# Mutating a minibinder against a polyhydroxyalkanoic acid system protein

A phenylalanine sits on a loop of the target, offering its greasy ring to any helix that lies alongside. The target is a polyhydroxyalkanoic acid system protein from Pseudomonadota, and the site around this ring mixes hydrophobic side chains with charged ones.

Target sequence: MSDIHARKTHNLTLEEAKQTAQKLADQLQKEFQLDSQWQGNTLNFTRSGVKGKLDVTDKDVTVDISLGFMLKAFKGKIQAEIDKNIDKMFA

The starting design is a helical minibinder of 94 residues: SKEEAIKVAEEFISISKDAKSALEKGKSKNAILIKLIFLAPISDQVGVSAEEVVDGINKAEKLEGKSKEETIKHLDKFIDKILSEAEKFLKKLQ

Folding the sequences together gives this model.
Amino acid sequence: MSDIHARKTHNLTLEEAKQTAQKLADQLQKEFQLDSQWQGNTLNFTRSGVKGKLDVTDKDVTVDISLGFMLKAFKGKIQAEIDKNIDKMFA
Amino acid sequence: SKEEAIKVAEEFISISKDAKSALEKGKSKNAILIKLIFLAPISDQVGVSAEEVVDGINKAEKLEGKSKEETIKHLDKFIDKILSEAEKFLKKLQ
């Protein structure tokens, strides 16, 4: 059960969607120091207090993030930022 | 270990500087706050109170709905303070 969940449909091929996800990962690494690693079509993210994944299909992208105790109070703000980034990247 | 503490302190300082730069460039306040929120889990490891970080963020959130100018002034002072504390901590390790 994740603290943050977002889903966005897209009209990209699987490969185009994975390339888009990689660009998002690069931005998240630069902006928020979230380290990422692919496992098949899942991009796993981590840093202290945050663990998450981005599942890519040929139809949609799904984000699930778990927050450490200290960060749960900020769930709403983090959710809003995730929604904005996914909407922008997978427009 | 001492090496781990140095790495965490360097990360804290780097993120704080990024947040300061983003503030000076007029970047999204929400993005700046997210950077600072992610500092809270590691702050105690670098001699910065997690409570201080959380309190600074909460004040910024309250000001955000009221005054853009006051929010910027608060964030500027807050970031300088936690950056200074972390830099002092790192210097003691070296």
């Amino acid at each position: 059960m994740s603290d943050i969940h977002a889903r966005k449909t897209h009209n990209l091929t699987l490969e185009e969607a994975k390339q888009t996800a990689q660009k998002l990962a690069d931005q998240l690494q630069k902006e928020f120091q979230l380290d990422s690693q692919w496992q098949g079509n899942t991009l796993n993210f981590t840093r202290s207090g945050v663990k998450g994944k981005l599942d890519v299909t040929d139809k949609d992208v799904t984000v699930d993030i778990s927050l450490g105790f200290m960060l749960k109070a900020f769930k709403g703000k983090i959710q809003a930022e995730i929604d904005k980034n996914i909407d922008k990247m997978f427009a | 270990s001492k090496e781990e503490a140095i790495k965490v302190a360097e990360e804290f300082i780097s993120i704080s500087k990024d947040a300061k730069s983003a503030l000076e460039k007029g970047k999204s306040k929400n993005a700046i706050l997210i950077k600072l929120i992610f500092l809270a889990p590691i702050s105690d490891q670098v001699g910065v109170s997690a409570e201080e970080v959380v309190d600074g963020i909460n004040k910024a959130e309250k000001l955000e709905g009221k005054s853009k100018e006051e929010t910027i002034k608060h964030l500027d002072k807050f970031i300088d303070k936690i950056l200074s504390e972390a830099e002092k901590f790192l210097k003691k390790l070296q």

Its second helix makes most of the contacts, with support from the first and third. Each trial mutates the best design so far, called the template. All structures here are computed, and each outcome reflects a predicted interface score, not a measured affinity.

## Trial 1: Leu33 to Trp

Leu33, on the binder's second helix, rests against the target's Lys77. With Trp in its place, the modelled interaction gets much weaker. Trp still reaches Lys77, but the binder's Asn30 loses its hold on that lysine, and its Ile15 leaves the target's Gln33. The large ring may push the binder out of position.

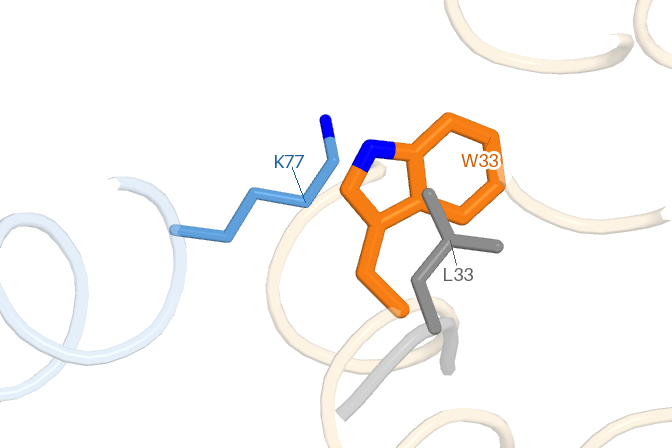
Leu33 to Trp is shown beside the target's Lys77, with the old side chain gray, the new one orange and the target residue blue. The close-ups each come from a single predicted structure, whose polar contacts are dashed; only those that persist from model to model count as bonds in the text.

## Trial 2: Ile37 to Val

One turn along, Ile37 touches the target's loop phenylalanine, Phe74. Shortening it to Val is predicted to weaken binding. Val keeps Phe74 and even adds the target's Leu71, so the contacts alone do not explain the loss.

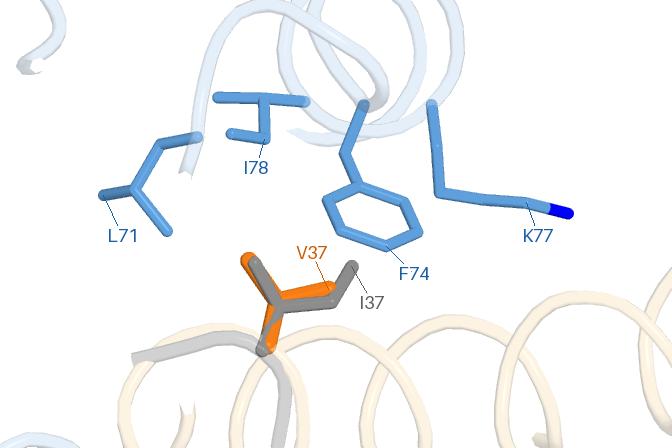
Ile37 to Val appears among the target's Leu71, Phe74, Lys77 and Ile78.

## Trial 3: Glu61 to Ile

Glu61, on the third helix, lies against the target's Lys77 without forming a salt bridge. The Ile variant is superior by the score and becomes the template. Ile keeps Lys77 and also reaches Phe74, although the binder's Asn30 stops packing against the lysine. A hydrophobic side chain probably suits the aromatic ring and the lysine's carbon stem better than a carboxylate does.

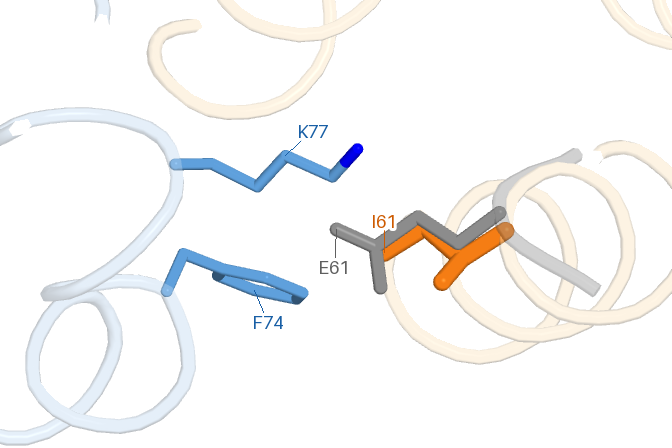
Glu61 to Ile is drawn with the target's Phe74 and Lys77.

## Trial 4: Val54 to Trp

Val54 is another third-helix neighbour of the target's Phe74. Replacing it with Trp is predicted to be severely damaging. The binder can no longer be placed reliably, perhaps because an indole cannot fit the space that valine occupies.

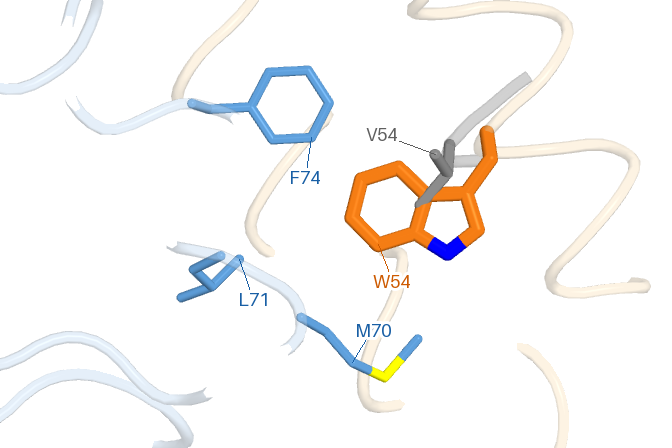
Val54 to Trp is shown with the target's Met70, Leu71 and Phe74.

## Trial 5: Ile15 to Asn

On the first helix, Ile15 leans on the target's Gln33. Asn is predicted to be tolerated, with no clear gain, so the template keeps Ile. Asn preserves the contact and adds a hydrogen bond to Gln33, while the binder's Asn30 bonds to the backbone of the target's Lys77. These bonds may only repay the cost of taking polar groups out of water.

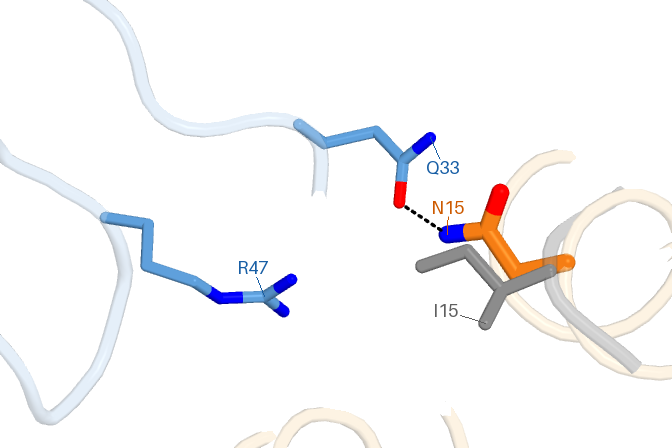
Ile15 to Asn appears near the target's Gln33 and Arg47.

## Trial 6: Glu11 to Gln

Glu11, also on the first helix, forms a salt bridge with the target's Arg47. Swapping it for Gln, similar in shape but neutral, is expected to hurt. The bridge disappears and Gln settles against the target's Gln33, which suggests that the charge is useful in this template.

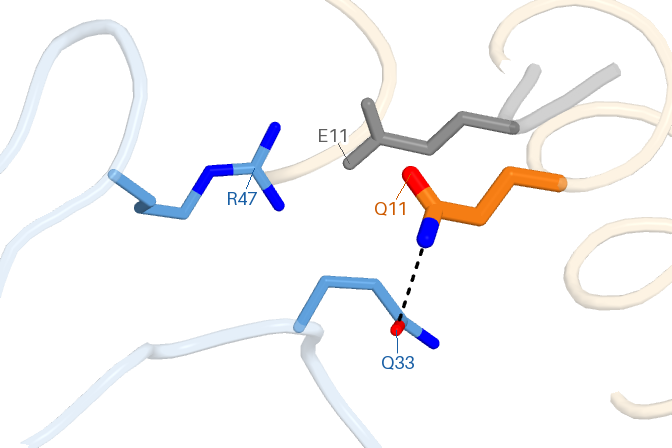
Glu11 to Gln is drawn with the target's Gln33 and Arg47.

## Trial 7: Lys66 to Ile

Lys66 sits on the third helix and has no lasting contact with the target. With Ile there, the modelled interaction gets stronger, and the mutation joins the template. Ile makes no regular contact either, though the binder's Asn30 gains a hydrogen bond to the backbone of the target's Lys77. The effect may be indirect, through the way the binder's helices settle.

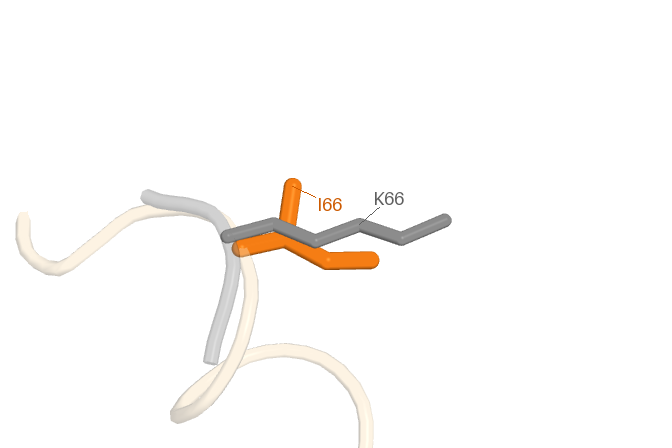
Lys66 to Ile is shown with no target residue close enough to draw.

## Trial 8: Ala31 to Thr

Ala31, on the second helix, only grazes the target's Glu31, Phe32 and Glu81. Thr is predicted to strengthen binding and is carried forward. It packs against Phe32 and hydrogen-bonds to the target's Glu81 and Lys84. Having both a methyl and a hydroxyl group, Thr seems well matched to this partly greasy, partly charged patch.

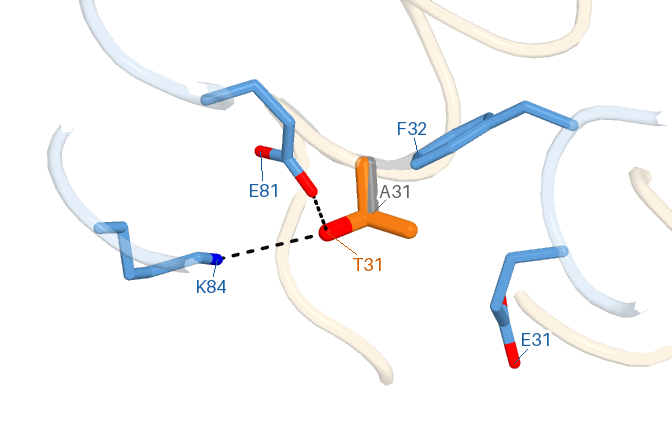
Ala31 to Thr appears with the target's Glu31, Phe32, Glu81 and Lys84.

## Trial 9: Ile34 to Met

The second helix's Ile34 nestles among the target's Phe32, Lys77, Ile78 and Glu81. The Met variant is far inferior by the score. Met loses Lys77, the binder's Asn30 loses its bond to that lysine's backbone, and its Thr31 gives up Phe32 and the bond to Glu81. Gains elsewhere, including a bridge from binder Glu11 to target Arg47, do not compensate. The longer chain probably displaces its neighbours.

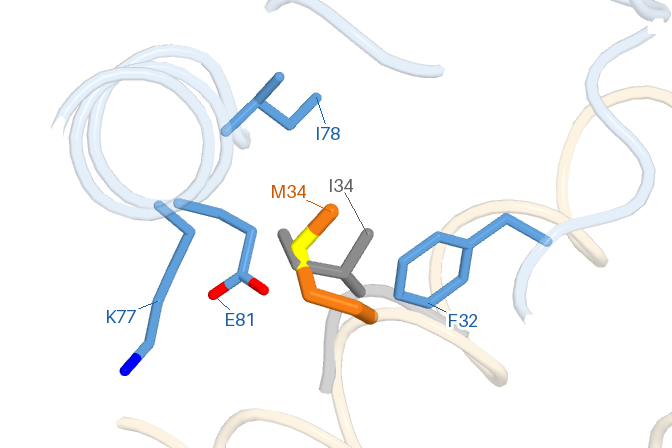
Ile34 to Met is shown among the target's Phe32, Lys77, Ile78 and Glu81.

## Trial 10: Phe38 to Leu

Phe38, a turn further on, touches the target's Phe32, Arg47, Val50 and Leu71, and its backbone hydrogen-bonds to Arg47. Leu is predicted to weaken binding. It retains Phe32 and Arg47, backbone bond included, but loses Val50 and Leu71. It appears too short to fill the pocket.

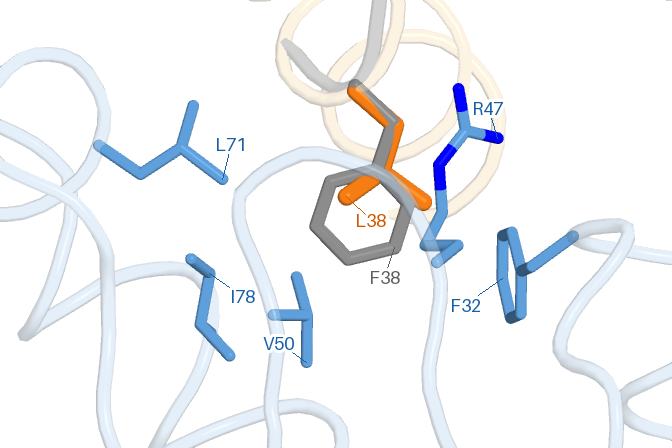
Phe38 to Leu is drawn with the target's Phe32, Arg47, Val50, Leu71 and Ile78.

## Trial 11: Phe38 to Met

The same ring, spanning the target's Phe32, Arg47, Val50 and Leu71, now gives way to flexible Met. This mutation is also expected to hurt. Met reaches Leu71 but misses Val50, and the binder's Asn30 and Thr31 lose contacts even as its Glu11 and Lys35 gain some. Together, the Leu and Met variants suggest that the pocket favors a broad ring that extends to Val50.

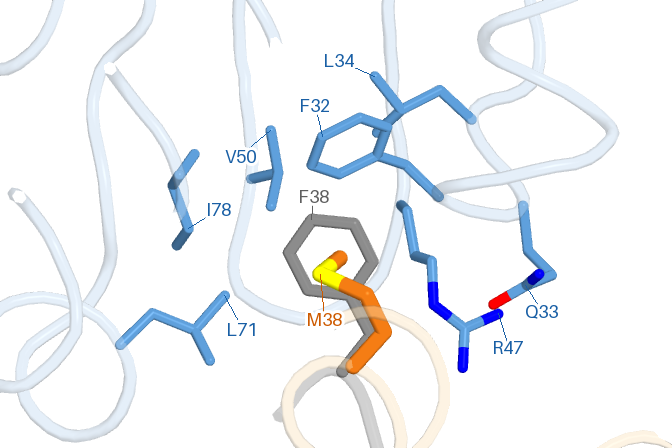
Phe38 to Met appears with target residues including Phe32, Arg47, Val50 and Leu71.

## Trial 12: Lys27 to Ile

Lys27 lies in a binder loop and does not consistently touch the target. Changing it to Ile leaves the score about level, and the template stays as it is. Ile finds no stable partner either. Evidently the swap made at position 66 is not a general recipe.

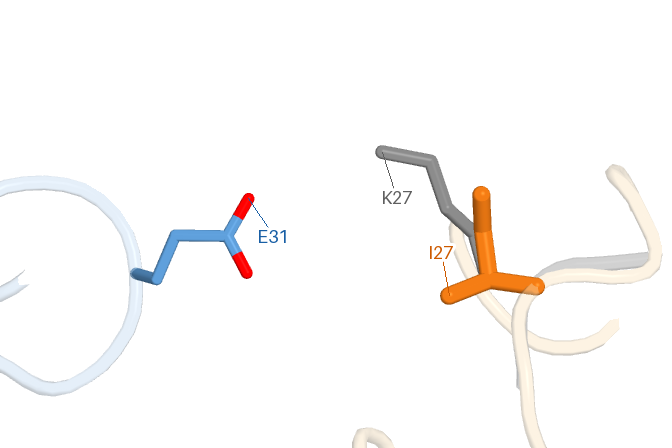
Lys27 to Ile is shown with the target's Glu31.

## Trial 13: Asn30 to Trp

Asn30, early in the second helix, hydrogen-bonds to the target's Glu81 and to the backbone of its Lys77. Trp is expected to hurt badly. No dependable arrangement of the complex emerges. A bulky ring probably cannot reproduce the close polar contacts of a small amide.

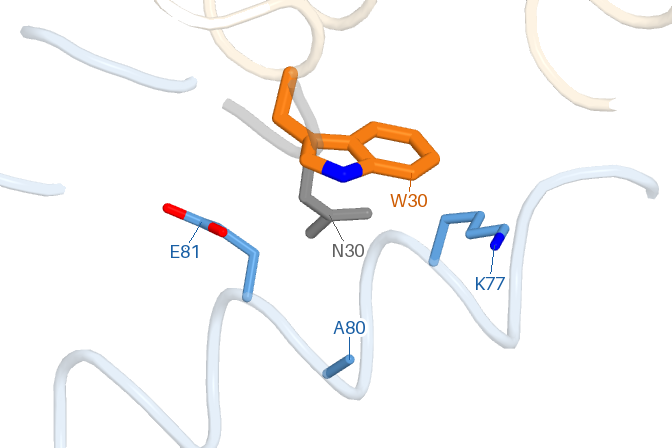
Asn30 to Trp is drawn beside the target's Lys77, Ala80 and Glu81.

## Trial 14: Ile34 to Val

Ile34, still surrounded by the target's Phe32, Lys77, Ile78 and Glu81, is trimmed by one carbon to Val. The mutation is predicted to be advantageous and enters the template. Val lets go of Ile78, but the binder's Thr31 now packs against Glu81 and bonds to it through its own backbone. The binder's Asp18 also ends up near the target's like-charged Glu31. Given the result with Met, a compact side chain may let this helix sit closer.

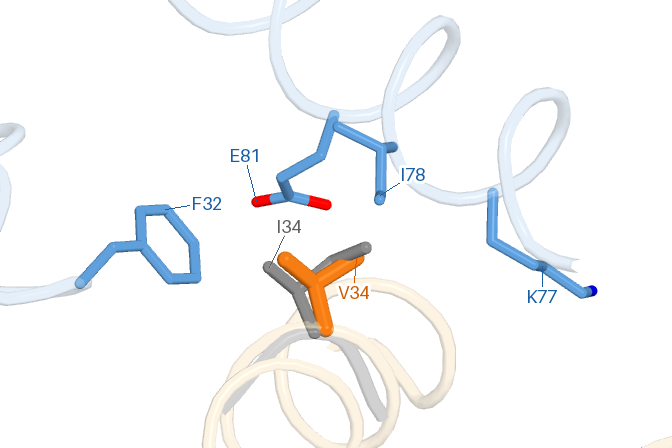
Ile34 to Val appears among the target's Phe32, Lys77, Ile78 and Glu81.

## Trial 15: Lys35 to Asn

Lys35, on the second helix, forms a salt bridge with the target's Glu31, hydrogen-bonds to that residue's backbone and lies against Phe32. With Asn, the modelled interaction gets far weaker. The binder's placement becomes uncertain, so new contacts cannot be assigned. Asn presumably lacks the reach and charge to stand in for Lys.

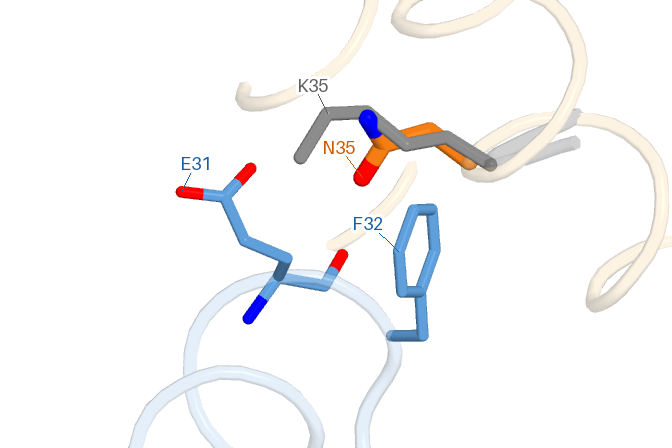
Lys35 to Asn is laid onto the earlier design's pose, beside the target's Glu31 and Phe32.

## Trial 16: Asn58 to Lys

Asn58, on the third helix, borders the target's Phe74. Lys makes little difference to predicted binding and is not adopted. It too touches Phe74, while the binder's Ile37 and Val54 pick up the target's Ile78 and Met70, respectively. Either side chain seems able to flank the ring.

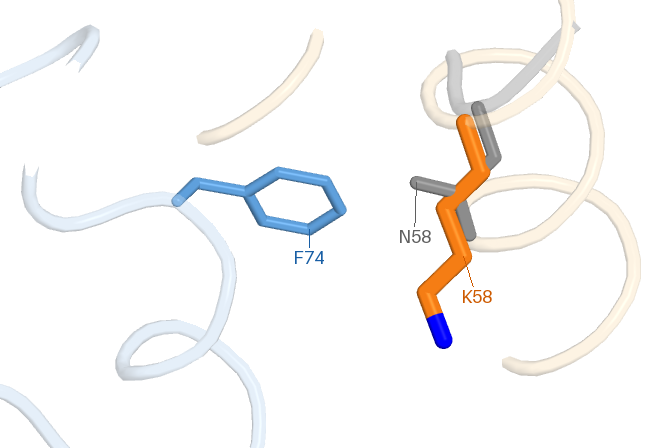
Asn58 to Lys is shown next to the target's Phe74.

## Trial 17: Thr31 to Tyr

The binder's Thr31 packs against the target's Phe32 and Glu81 and hydrogen-bonds to Glu81 and Lys84. Tyr is predicted to be tolerated without improving matters, so Thr stays. Tyr keeps the packing and the backbone bond to Glu81, but trades the side-chain bonds for one to the target's Glu31. What Thr and Tyr share, firmer contact with Phe32 and Glu81 than Ala offers, may matter more than any particular hydrogen bond.

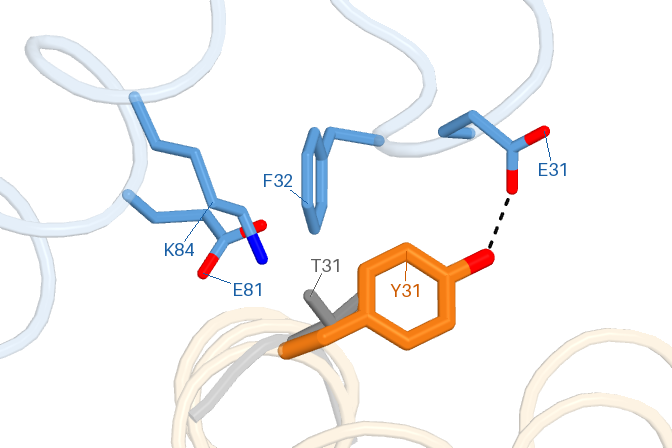
Thr31 to Tyr is drawn with the target's Glu31, Phe32, Glu81 and Lys84.

## The resulting design

The best design is the template from trial 14, which carries Ala31 to Thr, Ile34 to Val, Glu61 to Ile and Lys66 to Ile. It is far superior to the start by the score, and its interface is predicted with confidence.

Final sequence: SKEEAIKVAEEFISISKDAKSALEKGKSKNTILVKLIFLAPISDQVGVSAEEVVDGINKAIKLEGISKEETIKHLDKFIDKILSEAEKFLKKLQ

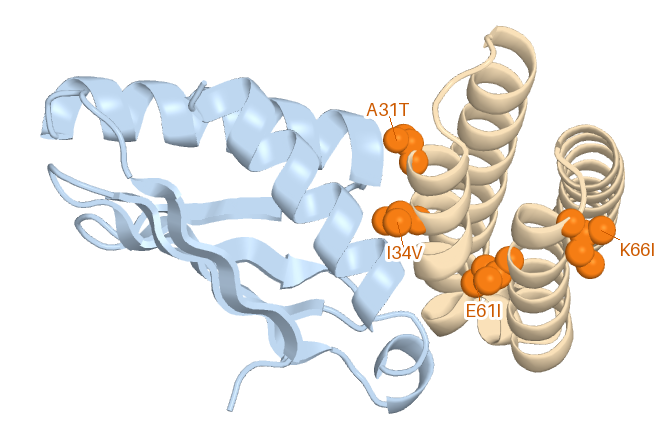
The whole complex shows the target in pale blue and the binder in pale orange, with orange spheres marking side chains that differ from the start.

## What this target wants from a binder

The predictions favor a closely fitted second helix. On the binder, that means aromatic Phe38 reaching the target's Val50 and Leu71, compact Val34 against the target's Phe32, and Ile over Val at position 37. Polar binder residues frame this core: Asn30 bonds to the target's Lys77 and Glu81, Thr or Tyr at 31 meets its Phe32 and Glu81, and long, positive Lys35 pairs with its Glu31.

Around the target's Phe74, the predictions favor modest hydrophobic side chains, such as the binder's Val54 and Ile61. Ile is also preferred at binder position 66, for unclear reasons, while positions 15, 27 and 58 accept the replacements tried. Glu is preferred to Gln at position 11, although its salt bridge is absent from the final model.

The mutations to avoid, by these predictions, are Trp at binder positions 30, 33 and 54, Met at 34, Asn at 35, and Leu or Met in place of the ring at 38.